# Design review: a minibinder for an archaeal HTH asnC-type domain-containing protein

The target is an HTH asnC-type domain-containing protein from Archaea.

Target sequence: MDEINIDELDQDILRMLMEDASMSYETIAKAVGTSVGTVHNRIKRLKEDKIIERIIPEVDAKKIGYDICALIDIRIKGGHLEELQKKYSNHKNVCSIYDITGEYDTTFVAKFRNTEELNKFIKELAGQKYVLRTSTKLVLNVIKECFVPKI

Starting binder: DDDDDFDDDDDDDEEVRLRVTMNFGGEEYVLEGEVKKDKNNKELEEMFDLFKDFIELIEKAYRDKKEPASLEFEIEKQ

Predicted structure:
Amino acid sequence: MDEINIDELDQDILRMLMEDASMSYETIAKAVGTSVGTVHNRIKRLKEDKIIERIIPEVDAKKIGYDICALIDIRIKGGHLEELQKKYSNHKNVCSIYDITGEYDTTFVAKFRNTEELNKFIKELAGQKYVLRTSTKLVLNVIKECFVPKI
Amino acid sequence: DDDDDFDDDDDDDEEVRLRVTMNFGGEEYVLEGEVKKDKNNKELEEMFDLFKDFIELIEKAYRDKKEPASLEFEIEKQ
Repeated sequence: MDEINIDELDQDILRMLMEDASMSYETIAKAVGTSVGTVHNRIKRLKEDKIIERIIPEVDAKKIGYDICALIDIRIKGGHLEELQKKYSNHKNVCSIYDITGEYDTTFVAKFRNTEELNKFIKELAGQKYVLRTSTKLVLNVIKECFVPKI
Repeated sequence: DDDDDFDDDDDDDEEVRLRVTMNFGGEEYVLEGEVKKDKNNKELEEMFDLFKDFIELIEKAYRDKKEPASLEFEIEKQ
């Protein structure tokens, strides 16, 4: 486990914020047994070090109109993986991009408002010159989505 | 390095294998074909329309029956 320059107090503060990032520093300080000033300074350092990358709300994509979720595996002609991933890294529908092993080189998790948007995406993706194979699996239900395990 | 992503004109005659696989109710349904990868290819567009129809069907059936199900659309250049 690579815990980069964080101590037990830092972990306690992170644990509190991961449960509720709107929690006041006073509440956090009381819960972890330290001063508000210490909490403030630790959180500032965690942000500066990019251990806390950003604070954003967790939004239910389906409730804001993104009814379709797909896992898209892609096999790419050698030497073109990074180029493809860079092209799609800012694409509005792409939520995750992974390098993987096995038959495919990369996997996207992507979310769409409807099937027409999904099909347009797949068609454009498969049309790329260096894309050799795609596999699109429809996600019937998102049971859990979490980018960091509980610490 | 060219950031223009419109380089598929040289591939208009390329053949692709398409496969739609649906599992529901313990049964597997497979439809596949081989078509030319042409932006105006009617058979290619029909396969995308079929995939769209299967999405709508499987989501309704899954919601109503709660049985395990899956839908996969594969596109592979030959």

Every structure and outcome here is a computed view of the interface, and none comes from a laboratory.

## p.Lys52Thr and p.Glu72Thr

Lys52, in the binder's second helix, rests against target Thr115 and forms a salt bridge with Glu116. Glu72, in its third strand, hydrogen-bonds to target Ser135 and pairs with Lys137. Under the double threonine variant, interaction with the target is predicted to be favoured, and this candidate becomes the best design so far.

Thr52 keeps the Thr115 contact and hydrogen-bonds to target Asn119, while Thr72 only grazes the target's strand. Threonine's short polar side chain may suit the helix contact, and its branching favours strands, but neither edit can be credited separately.

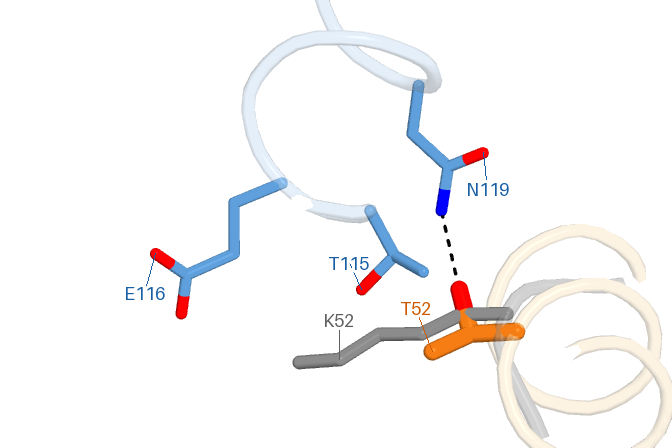
The p.Lys52Thr edit near target Thr115, Glu116 and Asn119, with the old side chain gray, the new one orange and target residues blue. These views use one predicted model apiece and draw its polar contacts as dashes; the text follows the consensus of the predictions, so the two can differ.

## p.Glu45Ser and p.Glu76Ile

Binder Glu45, in the second helix, forms a salt bridge with target Lys123, and strand residue Glu76 lies against target Arg133. Introduced into the best design so far, these edits are a predicted setback for binding and are dropped.

Ser45 has no lasting contact. Ile76 still meets Arg133, but binder Arg19 now sits near that like charge. Removing the acid at 76 may leave the two arginines less well compensated.

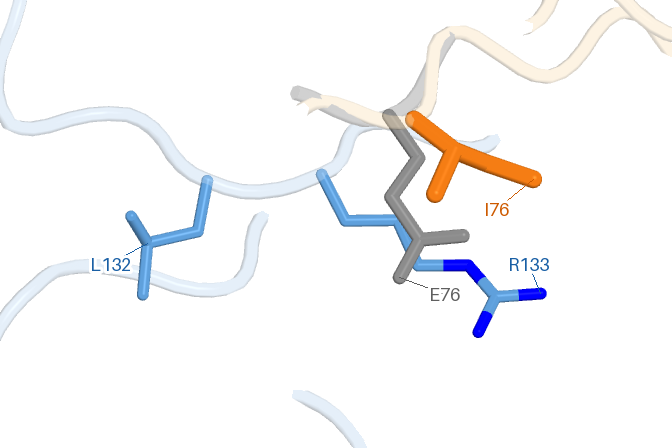
The p.Glu76Ile edit beside target Leu132 and Arg133.

## p.Asp7Ser and p.Glu74Leu

Binder loop residue Asp7 brushes target Lys129, and strand residue Glu74 leans on target Ser135. For this pair, the model expects binding to hold, so neither edit is adopted.

Ser7 makes no persistent contact, while Leu74 touches both Arg133 and Ser135 of the target. An acid appears dispensable at 74.

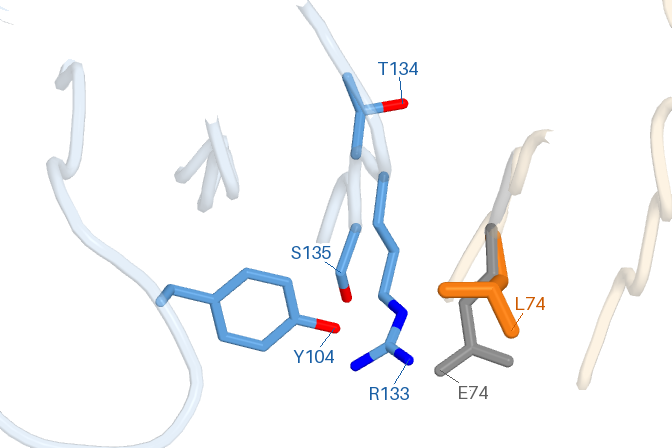
The p.Glu74Leu edit with target Tyr104, Arg133, Thr134 and Ser135.

## p.Asp38Tyr

Asp38 sits in a binder loop without regular contact with the target. With tyrosine here, the interaction is predicted to be favoured, and the candidate becomes the best design so far.

Tyr38 lies against target Lys123, Ala126 and Gly127 and hydrogen-bonds to the Lys123 backbone. The small alanine and glycine probably leave room for a flat ring at this helix end, beyond aspartate's reach.

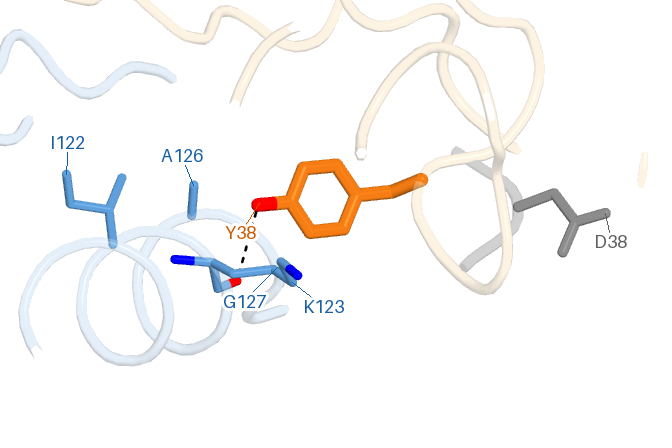
The p.Asp38Tyr edit near target Ile122, Lys123, Ala126 and Gly127, with the old binder laid onto the new pose.

## p.Glu74Pro

In the best design so far, binder Glu74 contacts target Ser135 and forms a salt bridge with Arg133. Proline here is a large predicted setback for binding and is discarded.

The model cannot place this binder reliably. Since leucine appears tolerated, lost charge is an unlikely explanation. Proline lacks an amide hydrogen and restricts the backbone, so it probably distorts the strand that pairs with the target.

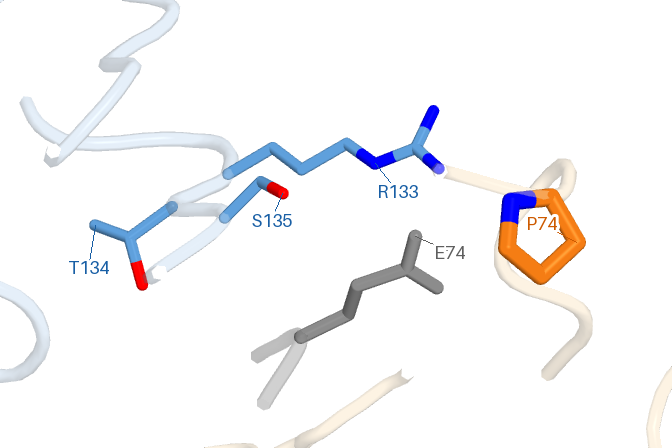
The p.Glu74Pro edit near target Arg133, Thr134 and Ser135, with the variant laid onto the earlier design's pose.

## p.Glu45Lys

This edit reverses the charge of binder Glu45, the salt-bridge partner of target Lys123. The model expects binding to stay about level, and the best design so far stands.

Lys45 makes no consistent contact. The bridge seems to contribute little, perhaps because water competes for it.

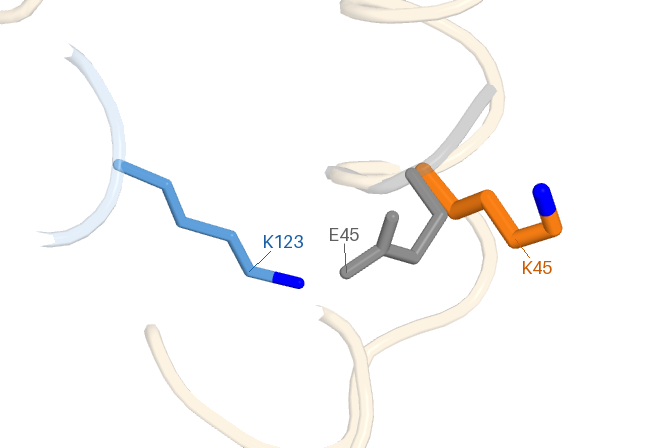
The p.Glu45Lys edit beside target Lys123.

## p.Tyr62Phe and p.Ile75Met

Tyr62, in the binder's second helix, lies against target Leu140. Strand residue Ile75 touches target Ala126 and pairs backbone to backbone with Thr134. Under this variant, the interaction is predicted to be strongly disfavoured, and both edits are dropped.

Phe62 touches target Leu140 and Asn141. Met75 keeps the old contacts and adds others with Arg133 and Thr134, while binder Glu74 loses its salt bridge. The contacts do not explain so large a decline, though losing the tyrosine hydroxyl or isoleucine's strand-favouring branch could matter.

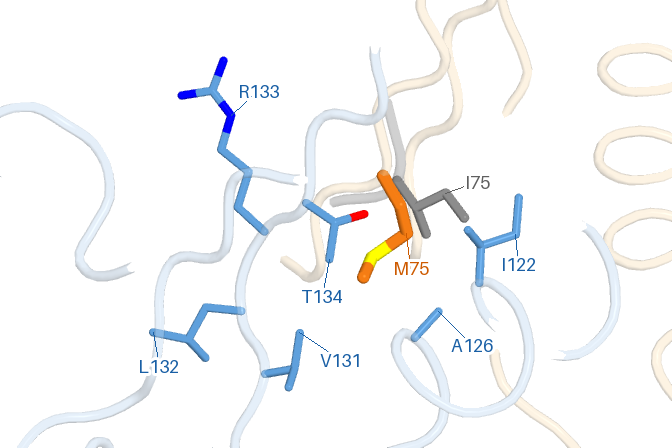
The p.Ile75Met edit among target Ile122, Ala126, Val131, Leu132, Arg133 and Thr134.

## p.Ala69Lys and p.Leu71Ala

Binder loop residue Ala69 skims target Leu140. Leu71, in the third strand, meets target Leu138 through both side-chain contact and backbone hydrogen bonding. Together, these edits are a major predicted setback and are not kept.

Lys69 still only skims Leu140, and Ala71 retains both kinds of contact, but binder Phe51 shifts from target Leu118 to Thr136. Alanine may leave a hydrophobic gap that unsettles its neighbours, although the lysine could share responsibility.

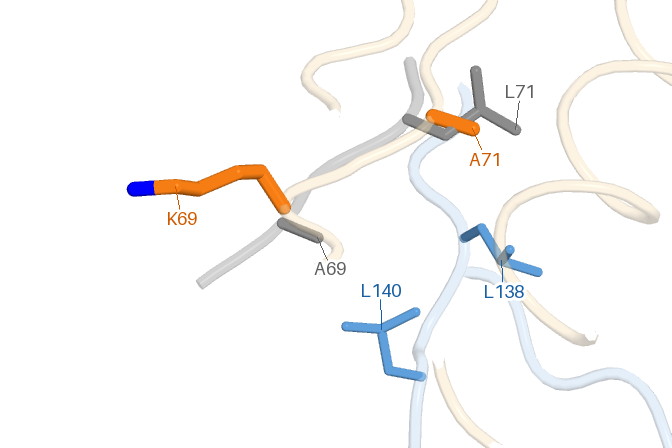
The p.Leu71Ala and p.Ala69Lys edits near target Leu138 and Leu140.

## p.Phe48Arg and p.Phe51Tyr

Both phenylalanines project from the binder's second helix. Phe48 covers target Asn119, Ile122 and Lys123 and hydrogen-bonds to Asn119 through its backbone, while Phe51 touches target Leu118. For this pair, the model expects binding to fall sharply, so both phenylalanines stay.

Arg48 retains contact with Asn119 alone and brings positive charge near Lys123. Tyr51 gives up Leu118 and hydrogen-bonds to the target's Thr136 backbone. Charge repulsion and reduced hydrophobic cover are both plausible causes.

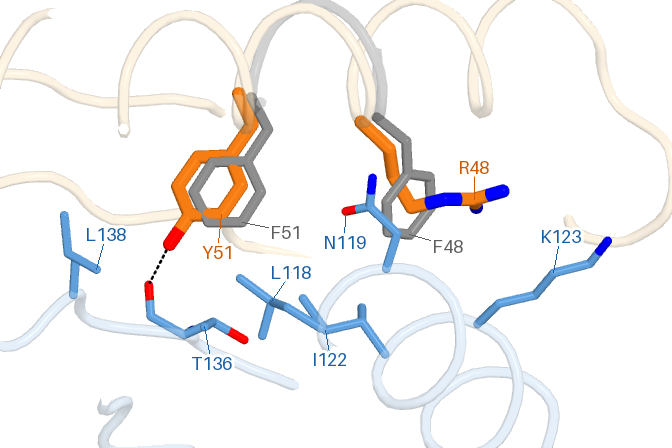
The p.Phe48Arg and p.Phe51Tyr edits with target Leu118, Asn119, Ile122, Lys123, Thr136 and Leu138.

## p.Ile58Val and p.Phe73Met

Binder helix residue Ile58 touches target Leu140, and strand residue Phe73 pairs with the backbone of target Thr136. Under this variant, the interaction is predicted to be essentially unaffected, and the best design so far is retained.

Val58 and Met73 preserve those contacts. Both remain hydrophobic, and the bonding at 73 uses the backbone, which probably explains the tolerance.

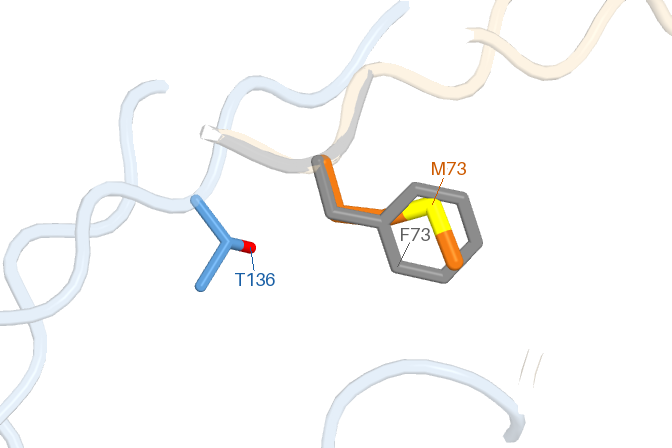
The p.Phe73Met edit beside target Thr136.

## p.Leu71Phe

This candidate enlarges binder Leu71, whose side chain and backbone both engage target Leu138. The edit is a severe predicted setback for binding and is set aside.

Phe71 makes the same contacts, so they offer no explanation. Taken with the alanine candidate, the result suggests a space that fits leucine better than a smaller or bulkier group.

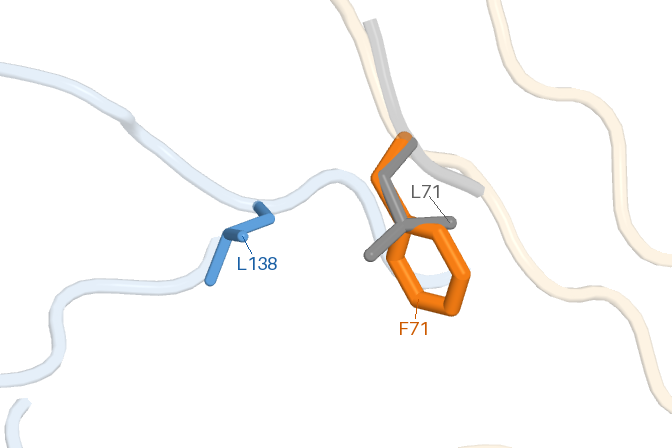
The p.Leu71Phe edit beside target Leu138.

## p.Tyr62Arg and p.Lys77Tyr

Binder Tyr62 rests against target Leu140. Lys77, ending the binder's third strand, hydrogen-bonds to the backbones of target Ala126, Gln128 and Val131 and pairs its own backbone with Leu132. For these edits, the model expects binding to fall steeply, and neither is carried forward.

No dependable binding arrangement emerges. Tyrosine probably cannot replace a lysine amino group among several backbone carbonyls, and arginine may be a poor partner for Leu140. Either could account for the result.

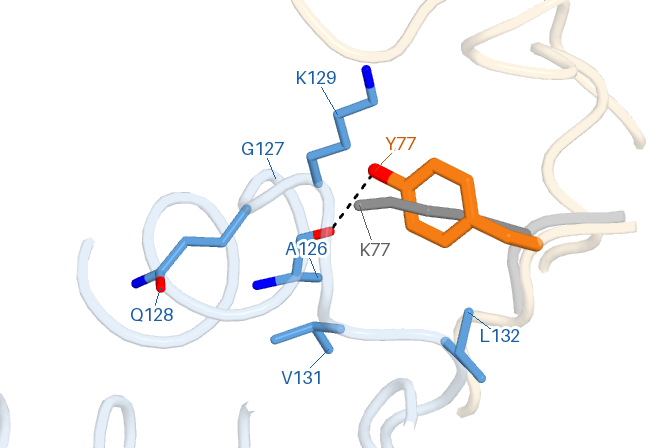
The p.Lys77Tyr edit near target Ala126, Gly127, Gln128, Lys129, Val131 and Leu132.

## p.Phe6Asn and p.Glu45Asn

Binder loop residue Phe6 has no sustained target contact, while Glu45 forms its salt bridge with target Lys123. Under the double asparagine variant, the interaction is predicted to be favoured, making this the best design so far.

Asn6 also stays clear of the target. Asn45 hydrogen-bonds to Lys123, and binder Tyr62 gains a hydrogen bond to target Asn141. A neutral amide evidently can serve at 45, but the gain might also come indirectly from removing the hydrophobic ring at 6.

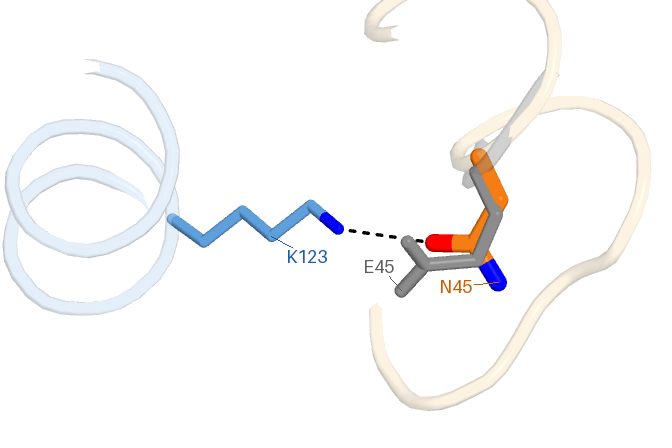
The p.Glu45Asn edit beside target Lys123.

## p.Asp7Ser and p.Pro68Val

Both positions lie in binder loops: Asp7 now has no regular target contact, and Pro68 lightly touches target Leu140. Introduced into the best design so far, the pair is a predicted setback and is dropped.

Neither new residue holds a contact. Because p.Asp7Ser also appears in a neutral candidate, suspicion leans toward losing proline, which may steady the approach to the third strand.

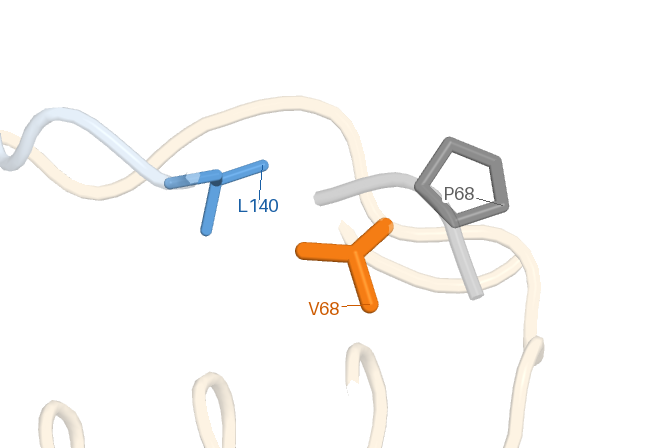
The p.Pro68Val edit near target Leu140.

## p.Leu44Trp and p.Tyr62Gln

In the binder's second helix, Leu44 makes no stable target contact, while Tyr62 touches target Leu140 and Asn141 and hydrogen-bonds to the latter. For this pair, the model expects binding to fall substantially, and the candidate is not adopted.

Gln62 keeps only Leu140. Trp44 hydrogen-bonds to target Asn119 and touches Ile122, Lys123 and Ala126, while binder Tyr38 and Phe48 lose their hold on Lys123. Changes at either end of the helix could be responsible.

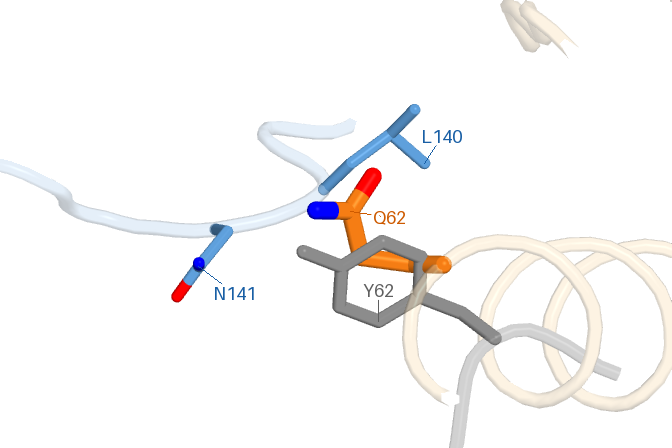
The p.Tyr62Gln edit beside target Leu140 and Asn141.

## p.Leu44Trp

Here tryptophan alone replaces binder Leu44, which sits back from the target. Under this variant, the interaction is predicted to be strongly disfavoured, so leucine stays.

Trp44 again bonds to target Asn119 and touches Ile122 and Lys123. Binder Tyr38 and Phe48 again lose Lys123, with Tyr38 bonding instead to the backbones of target Ala126 and Gly127. The bulky ring probably displaces better-placed neighbours. It suffices for a large predicted loss, leaving the effect of p.Tyr62Gln unresolved.

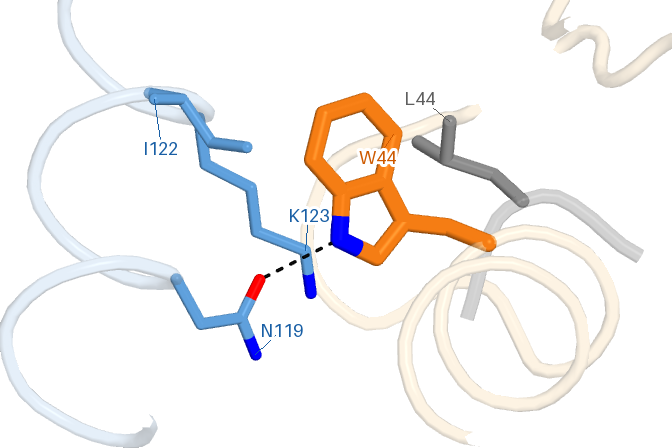
The p.Leu44Trp edit near target Asn119, Ile122 and Lys123.

## The final design

The best design overall carries p.Phe6Asn, p.Asp38Tyr, p.Glu45Asn, p.Lys52Thr and p.Glu72Thr. It is predicted to bind far better than the starting binder, with a confidently modelled interface.

Final binder: DDDDDNDDDDDDDEEVRLRVTMNFGGEEYVLEGEVKKYKNNKELNEMFDLFTDFIELIEKAYRDKKEPASLTFEIEKQ

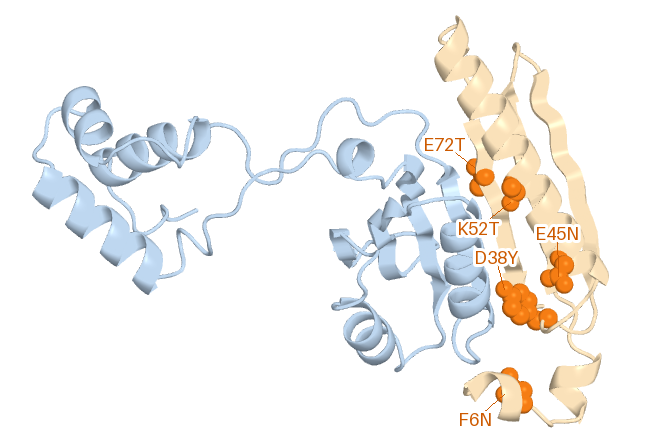
The whole final complex, with the target pale blue, the binder pale orange and side chains that differ from the start shown as orange spheres.

## What this target wants

The predictions favour a binder strand that pairs through positions 71, 73, 75 and 77 with target Leu138, Thr136, Thr134 and Leu132. Leucine is preferred at 71. Ile75 and Lys77 are worth retaining, the latter to reach the backbone around target Ala126 to Val131, although both are tested only in paired edits.

Alongside, the predictions favour a hydrophobic helix face: binder Phe48 and Phe51 over target Ile122 and Leu118, Ile55 and Ile58 against Leu138, and Tyr62 at Leu140 and Asn141. Tyrosine at 38, covering target Lys123, Ala126 and Gly127, is the one gain traced to a single edit. Neutral polar residues suit 45, 52 and 72, the starting salt bridges appear dispensable, and 58 and 73 seem to accept modest hydrophobic substitutions.

The predictions argue against proline within the pairing strand, resizing Leu71 and crowding position 44 with tryptophan. Less certainly, they discourage a charged or more polar pair at 48 and 51, and removing Pro68 or the acid at 76. Added contacts are no guarantee of a predicted gain, particularly when they displace existing ones.